# Reshaping a helical minibinder against a DinB family protein

Target, a DinB family protein from Sporosarcina (possibly a single domain of it): MRTLTIEILNQMNFTRLYTLGRLEKTIDAEWDTQPTGFSNTIRWNAGHIYVTLEYFVHLVDKEYEIVNAEWIPLFVRGSSPAIWEGDIPSNEEMVVALTEQTARLKEVLSGKIEEPLENPIDFGNHTIKTIGALILFAIWHEGLHTGIIDGLNRATVN

Starting binder, 66 residues: SRREEIKEALRILYEAIGEAYAEYQRLYERYEKTGDPELREELREVREEFRAMARAIKALKRELRQ

Backbone model:
């Protein structure tokens, strides 16, 4: 396995450990607080990180069965706590799912990081052409939402 | 066999969820650019499709465990 491939998978795991560390420090009651100026909550951002990565891996491997697919309508882009129906995952369920996800996905992605995407993803001025590039995008996306989680924590402390 | 039928149905549902997610993303990009209330309603309808597919997956998985 090439050194860069190992580094991408290690970065995915490191990024998730940061996310889990921020969630561990979150007071249980604050997972659903929506401070003035925020469009969502800590729970929503954690779920959004999760379902977005499940979708990306399904793009990589059509035989990959999305885990916790019932969470998609709760956390997909454009959803919000105001529209939630059904069973909302608890803090513990979210932490377990996030912990298990990266371990599972390292197995799924093993040997695939350098492969081209069957259908490249075009963002106008940026095109994602390989599985590794998609995972790098997912790492960035997680970092963005973990930054929002951190901002939410700061806005609700005190 | 019934077990094989359930596994095939699950495979179809997982592919359908992926297709719906891709369509949702395309609709959302158009909605962000236009603010069109028709697109907002289409997005809601796709979210209902996600819920229906998720319920079907859960039911089929329960049957497989028997």
């Amino acid at each position: 396995m090439r050194t860069l491939t190992i580094e991408i998978l290690n970065q995915m795991n490191f990024t998730r450990l940061y996310t889990l560390g921020r969630l561990e420090k979150t007071i249980d009651a604050e997972w659903d607080t929506q401070p003035t100026g925020f469009s969502n909550t800590i729970r929503w951002n954690a779920g959004h990180i999760y379902v977005t990565l499940e979708y990306f891996v399904h793009l990589v491997d059509k035989e990959y069965e999305i885990v916790n697919a019932e969470w998609i309508p709760l956390f997909v882009r454009g959803s919000s706590p105001a529209i939630w129906e059904g069973d909302i995952p608890s803090n513990e369920e979210m932490v377990v799912a996030l912990t298990e996800q990266t371990a599972r996905l390292k197995e799924v992605l093993s040997g695939k990081i350098e492969e081209p995407l069957e259908n490249p993803i075009d963002f106008g001025n940026h095109t994602i052409k390989t599985i590794g590039a998609l995972i790098l995008f997912a790492i960035w996306h997680e970092g963005l939402h973990t930054g929002i989680i951190d901002g939410l924590n700061r806005a609700t402390v005190n | 066999s019934r077990r094989e039928e359930i596994k095939e149905a699950l495979r179809i549902l997982y592919e359908a969820i992926g297709e719906a997610y891709a369509e949702y993303q395309r609709l959302y990009e158009r909605y962000e650019k236009t603010g069109d209330p028709e697109l907002r309603e289409e997005l809601r309808e796709v979210r209902e499709e996600f819920r229906a597919m998720a319920r079907a997956i859960k039911a089929l998985k329960r049957e497989l465990r028997q």

The target site has a largely nonpolar centre of Tyr55, Ile66, Ile72, Pro73 and Val76, bordered by Arg77 and the acidic Glu70, Glu85 and Asp87. The binder's first helix sets Tyr21 on that centre and brings Tyr24, Tyr28 and Glu32 to target Arg77. Its second helix runs along target Glu70 to Val76.

All structures and binding outcomes here are computed predictions, not measurements.

## 1. R51Q

R51Q is predicted to bind worse than the starting design, which remains the running best. Arginine and glutamine at this second-helix position both rest against target Pro73, so the contacts do not explain the drop.

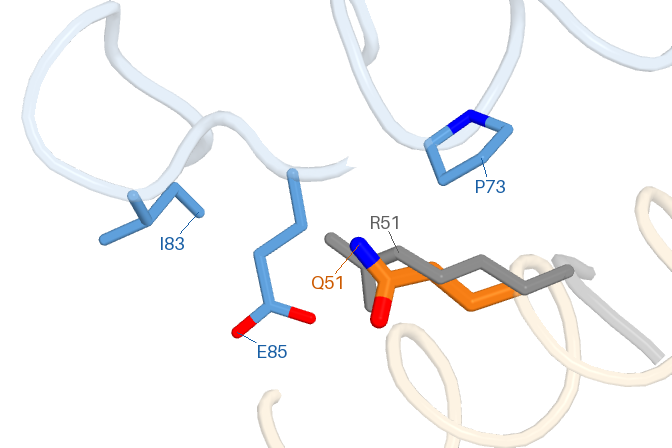
R51Q beside target Pro73, Ile83 and Glu85, with the old side chain gray, the new one orange and target residues blue. Dashes in these pictures mark polar contacts in a single prediction; only those that persist from model to model count as bonds in the text.

## 2. Y14R + E48K + A54D

Y14R + E48K + A54D scores far below the start and is dropped. Beforehand, binder Tyr14 lies against target Glu65 and binder Ala54 against target Glu70, while position 48 has no steady partner. The variant cannot be placed reliably. Aspartate beside target Glu70 could be repelled, but this step does not isolate it.

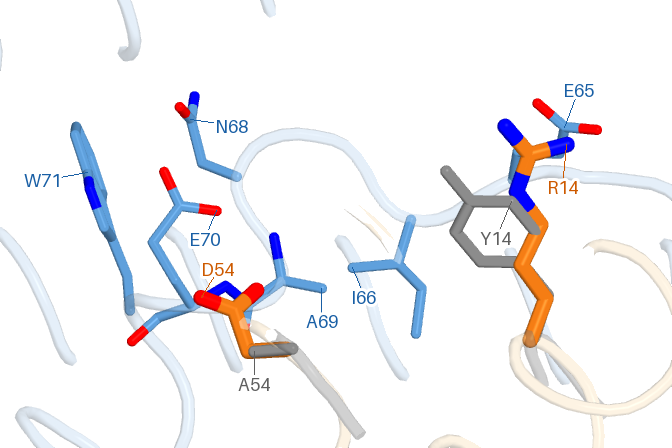
Y14R and A54D laid onto the earlier pose, near target Glu65, Ala69 and Glu70.

## 3. Y21W + E29R + F50N

The predicted effect of Y21W + E29R + F50N is strongly negative, so the start stays. Binder Tyr21 and Phe50 originally cover target Tyr55, Ile72, Pro73 and Val76; binder Glu29 only grazes target Arg77. No dependable pose emerges. Tryptophan may crowd the nonpolar centre, or asparagine may be too polar for it.

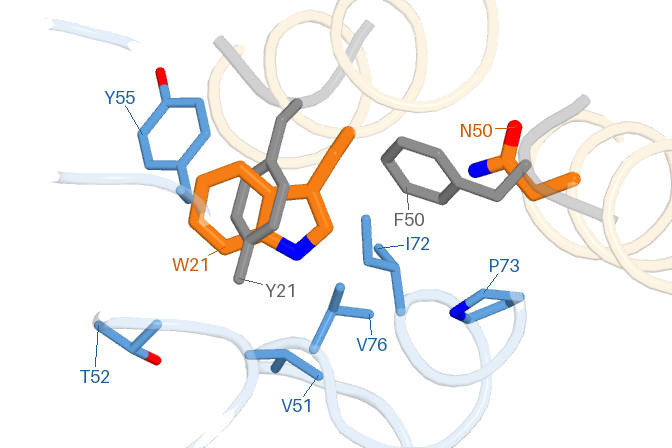
Y21W and F50N with target Tyr55, Ile72, Pro73 and Val76.

## 4. Y21F + Q25M + K58R

Y21F + Q25M + K58R is predicted to bind better and becomes the running best. Binder Phe21 keeps the tyrosine's partners and adds target Val51 and Ile66, while binder Met25 settles on target Tyr55. Where the lysine had no steady contact, binder Arg58 reaches target Glu70 and Asp87, hydrogen-bonding to the former's backbone. Both fuller nonpolar packing and a basic group at the acidic edge could contribute.

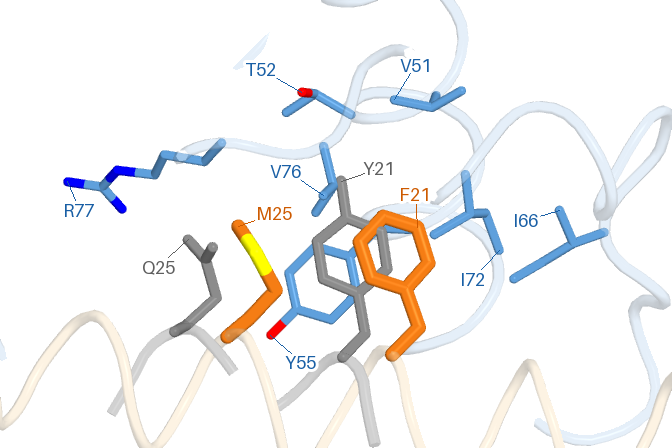
Y21F and Q25M with target Val51, Tyr55, Ile66 and Ile72.

## 5. Y28W + A54Y + R58N

Predicted affinity is much lower with Y28W + A54Y + R58N, which is discarded. In the running best, binder Tyr28 lies on target Arg77 and Gly78, and binder Ala54 and Arg58 both meet target Glu70. The new pose is uncertain, though tyrosine may well not fit the space an alanine fills.

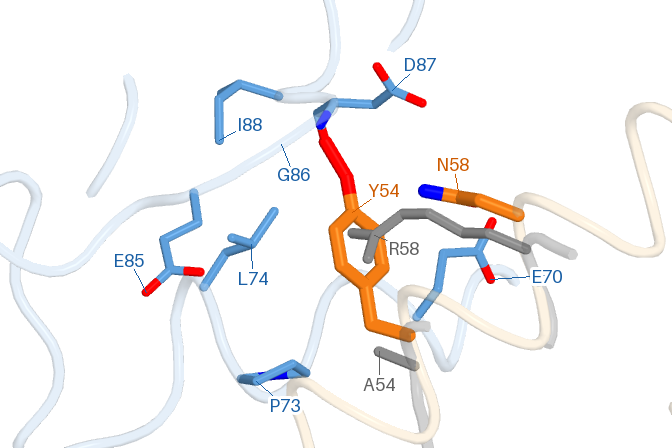
A54Y and R58N near target Glu70, Pro73 and Asp87.

## 6. F21Y + M25Q + R47E

F21Y + M25Q + R47E scores about level with the running best and is not adopted. Binder Tyr21 hydrogen-bonds to the backbone of target Val51, and binder Gln25 still meets target Tyr55. Glutamate at 47 gives up the arginine's contacts with target Val76, Gly78 and Ser79. Tolerating both reversions hints that K58R matters in step 4, although R47E clouds the comparison.

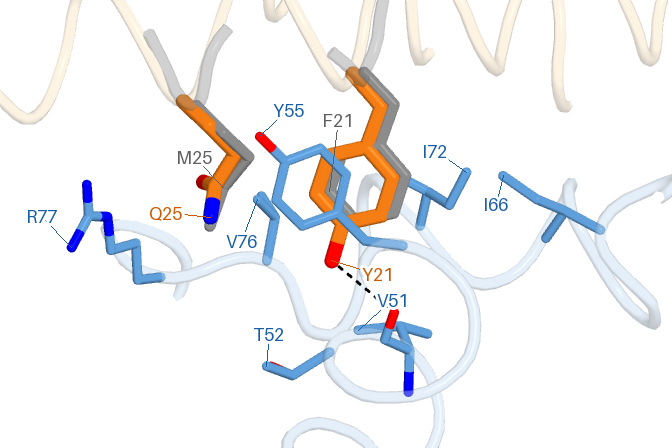
F21Y and M25Q with target Val51, Tyr55 and Val76.

## 7. R47Y + F50Y + R51K

R47Y + F50Y + R51K is predicted to bind far worse and is set aside. Binder Tyr47 gains a backbone hydrogen bond to target Pro73, and binder Lys51 a salt bridge to target Glu85. However, position 50 lets go of target Pro73 and Val76, and the binder's first helix loses packing. The added hydroxyl at 50 may suit this nonpolar surface poorly.

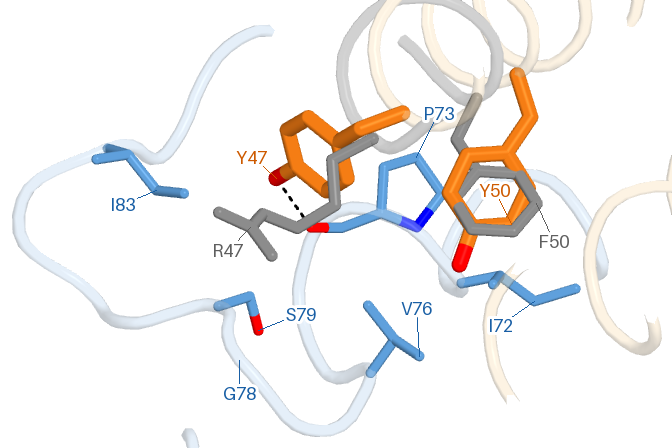
R47Y and F50Y beside target Ile72, Pro73, Val76 and Ile83.

## 8. R47H

R47H alone has a positive predicted effect and is carried forward. Arginine lay along target Val76, Gly78 and Ser79; histidine instead sits against target Pro73 and hydrogen-bonds to its backbone. This compact donor apparently outweighs some packing lost at binder Tyr24 and Phe50. Tyrosine bonds there too in step 7, so the bond alone guarantees nothing.

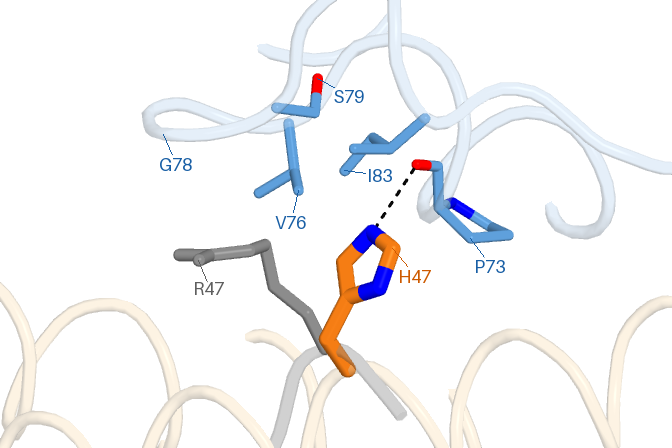
R47H with target Pro73, Val76, Gly78 and Ser79.

## 9. Y24A + F50L + I57D + R58E

Y24A + F50L + I57D + R58E scores far below the running best and is dropped. The pose shifts. Binder Leu50 still finds the nonpolar centre, but binder Ala24 loses the hydrogen bond to the target's Arg77 backbone. Binder Asp57 puts like charge beside target Glu70, and binder Glu58 disengages. Repulsion at the acidic edge is a likely contributor.

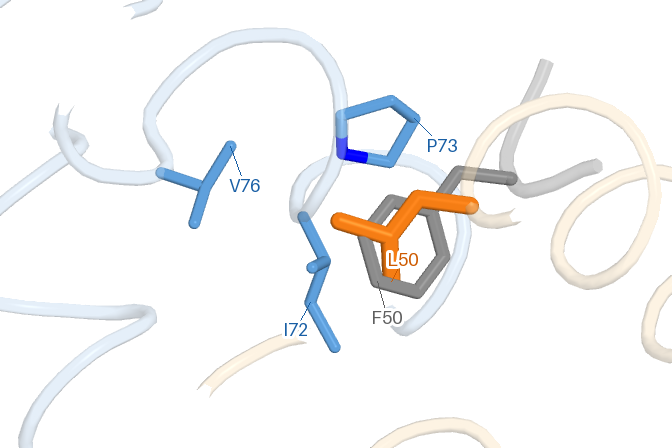
F50L with target Ile72, Pro73 and Val76.

## 10. I57N

I57N by itself gives much lower predicted affinity, so isoleucine stays. Asparagine trades packing against target Glu70 for a hydrogen bond to it, and contacts with target Ile72, Pro73 and Glu85 vanish elsewhere. Glutamate has a nonpolar stem, and isoleucine resting there may seat the helix better than an exposed hydrogen bond can.

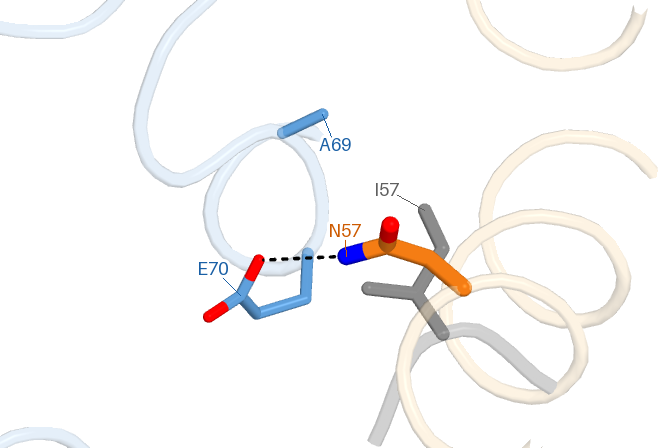
I57N beside target Ala69 and Glu70.

## 11. M25E + H47F + R58M + K61I

M25E + H47F + R58M + K61I leaves predicted binding about unchanged, and the running best stands. Binder Glu25 gains a salt bridge to target Arg77, while position 61 loses its own to target Glu70 and position 58 leaves target Asp87. Binder Phe47 exchanges histidine's hydrogen bond for wider packing. Gains and losses may cancel.

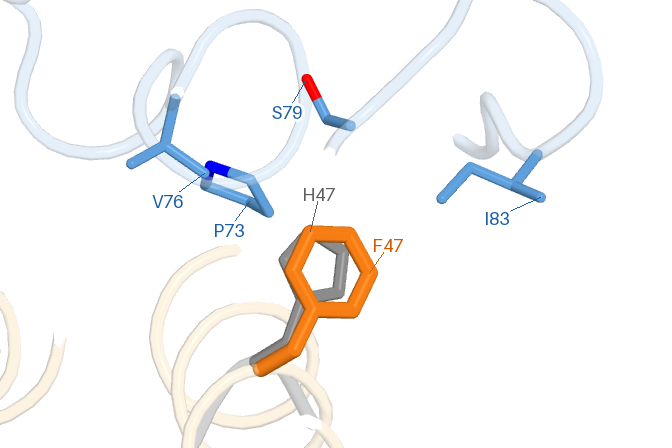
H47F with target Pro73, Val76, Ser79 and Ile83.

## 12. G18V + Y31W + F50M + M53L

Predicted affinity is higher with G18V + Y31W + F50M + M53L, the new running best. Binder Val18 leans on target His58 and Ile66, which glycine hardly reached. Binder Met50 keeps target Pro73 but not Ile72, and positions 31 and 53 still lack steady partners. Filling the gap at 18 is an attractive explanation, though not tested separately.

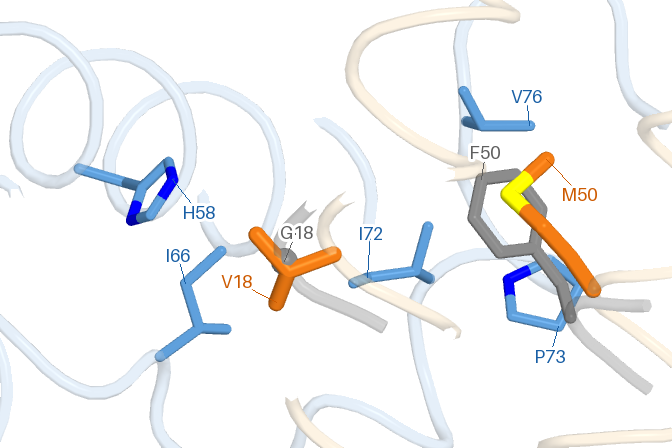
F50M and G18V with target His58, Ile66, Ile72 and Pro73.

## 13. L13T + Y14V + R44D

L13T + Y14V + R44D scores above the running best and succeeds it. Binder positions 13 and 44 have no steady target contact before or after, and valine at 14 merely brushes target Ala69, where tyrosine packed. Binder Lys61 picks up packing against target Glu70, but the contacts offer no clear explanation.

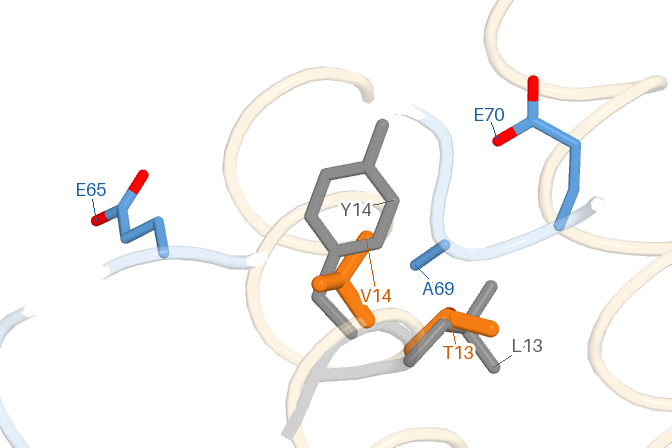
Y14V and L13T near target Glu65, Ala69 and Glu70.

## 14. Y24F + H47E + R58K

The predicted effect of Y24F + H47E + R58K is negative, and none is kept. Binder positions 24 and 47 lose their hydrogen bonds to the target backbone at Arg77 and Pro73, and binder Arg51 loses its polar links. Binder Lys58 bonds to the backbone of target Asp87, apparently without making up the difference.

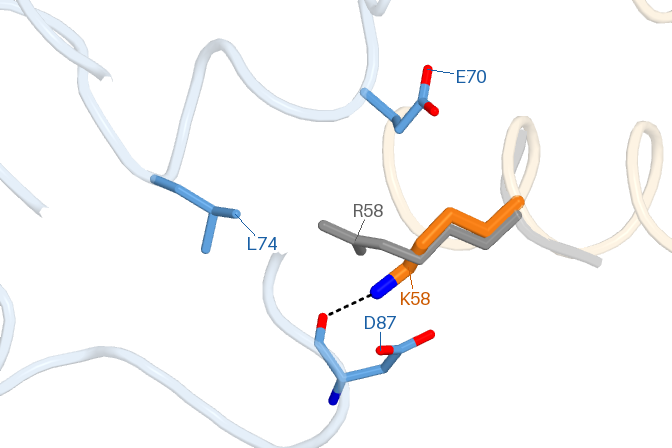
R58K with target Glu70, Leu74 and Asp87.

## 15. E5R + A22V + R51Q

E5R + A22V + R51Q is predicted to bind about as well as the running best, which stays. Binder positions 5 and 22 make little or no contact. Binder Gln51 still touches target Pro73 and Glu85, but loses the salt bridge and the bond to target Ile83's backbone. Given step 1, arginine's value here seems to depend on context.

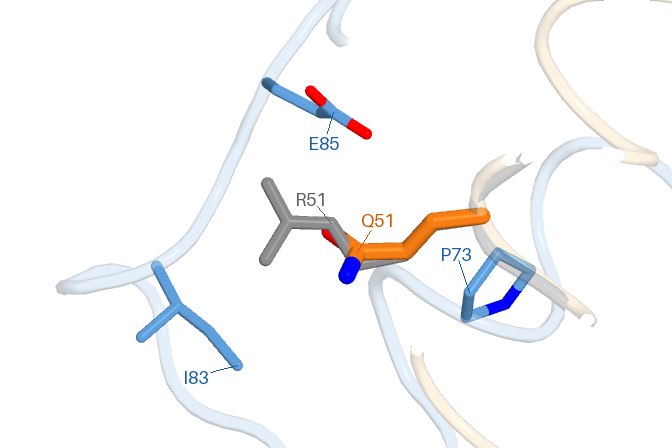
R51Q with target Pro73, Ile83 and Glu85.

## 16. M25E + E42R + H47F

M25E + E42R + H47F has a roughly neutral predicted effect and is not retained. Binder Glu25 and Glu29 pair with target Arg77, binder Phe47 again swaps a hydrogen bond for packing, and position 42 stays out of contact. Meanwhile binder Phe21 loses target Ile66 and binder Arg62 loses target Asp87, perhaps offsetting the new salt bridges.

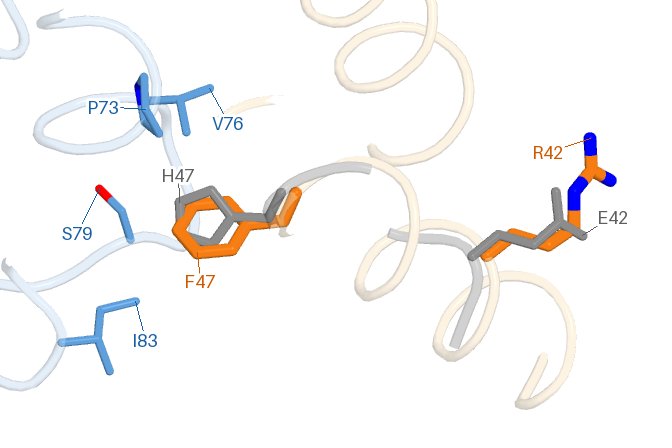
H47F and E42R, shown with target Pro73, Val76, Ser79 and Ile83.

## 17. V18H + F21V + M50W

V18H + F21V + M50W scores far below the running best and is rejected. Binder His18 keeps the valine's partners, but binder Val21 no longer reaches target Ile66 or Val76. Binder Trp50 spreads onto target Ile72 and Val76 while its neighbour Arg51 loses target Pro73. An underfilled centre, crowding at 50, or both could be responsible.

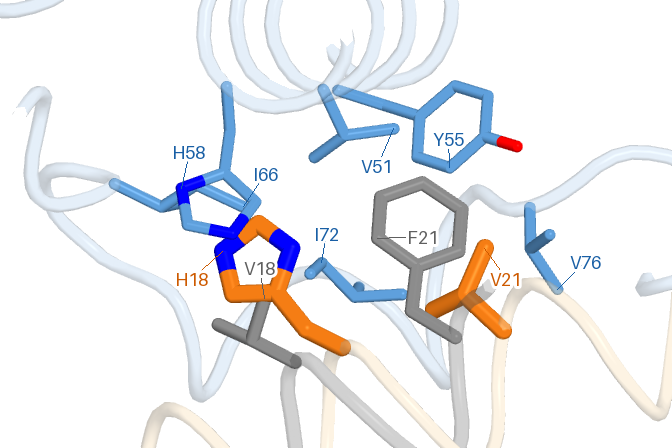
F21V and V18H with target Tyr55, His58, Ile66 and Val76.

## The final design and what the target favors

The overall best comes from step 13 and is predicted to bind far better than the start. It carries L13T + Y14V + G18V + Y21F + Q25M + Y31W + R44D + R47H + F50M + M53L + K58R.

Final sequence: SRREEIKEALRITVEAIVEAFAEYMRLYERWEKTGDPELREELDEVHEEMRALARAIRALKRELRQ

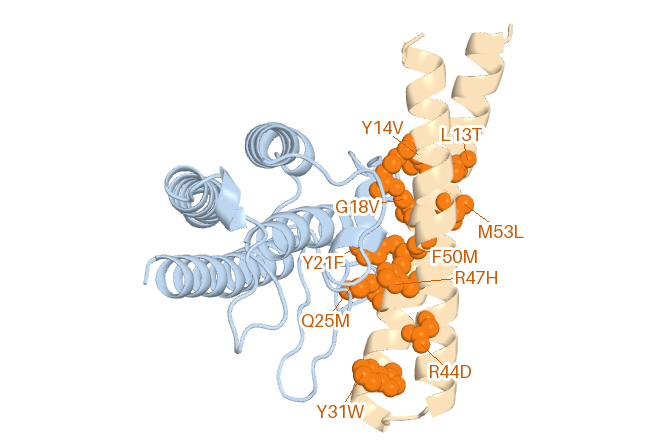
The final complex, with the target pale blue, the binder pale orange and side chains that differ from the start as orange spheres.

On the binder's first helix, the predictions favor phenylalanine or tyrosine at 21 over the target's nonpolar centre, flanked by valine at 18. Binder Tyr24, Tyr28 and Glu32 hold target Arg77 through a backbone hydrogen bond, packing and a salt bridge.

On the second helix, single replacements support histidine at 47 against target Pro73 and isoleucine at 57 against target Glu70. Favored designs also have methionine or phenylalanine at 50, a small alanine at 54, and basic residues at 51, 58, 61 and 62 facing the target's acidic edge.

The predictions argue most directly against a polar residue at 57, even one that gains a hydrogen bond. Combined replacements suggest also avoiding acids at 54 and 58, bulk at 54, a small side chain at 21, and polar or oversized ones at 50.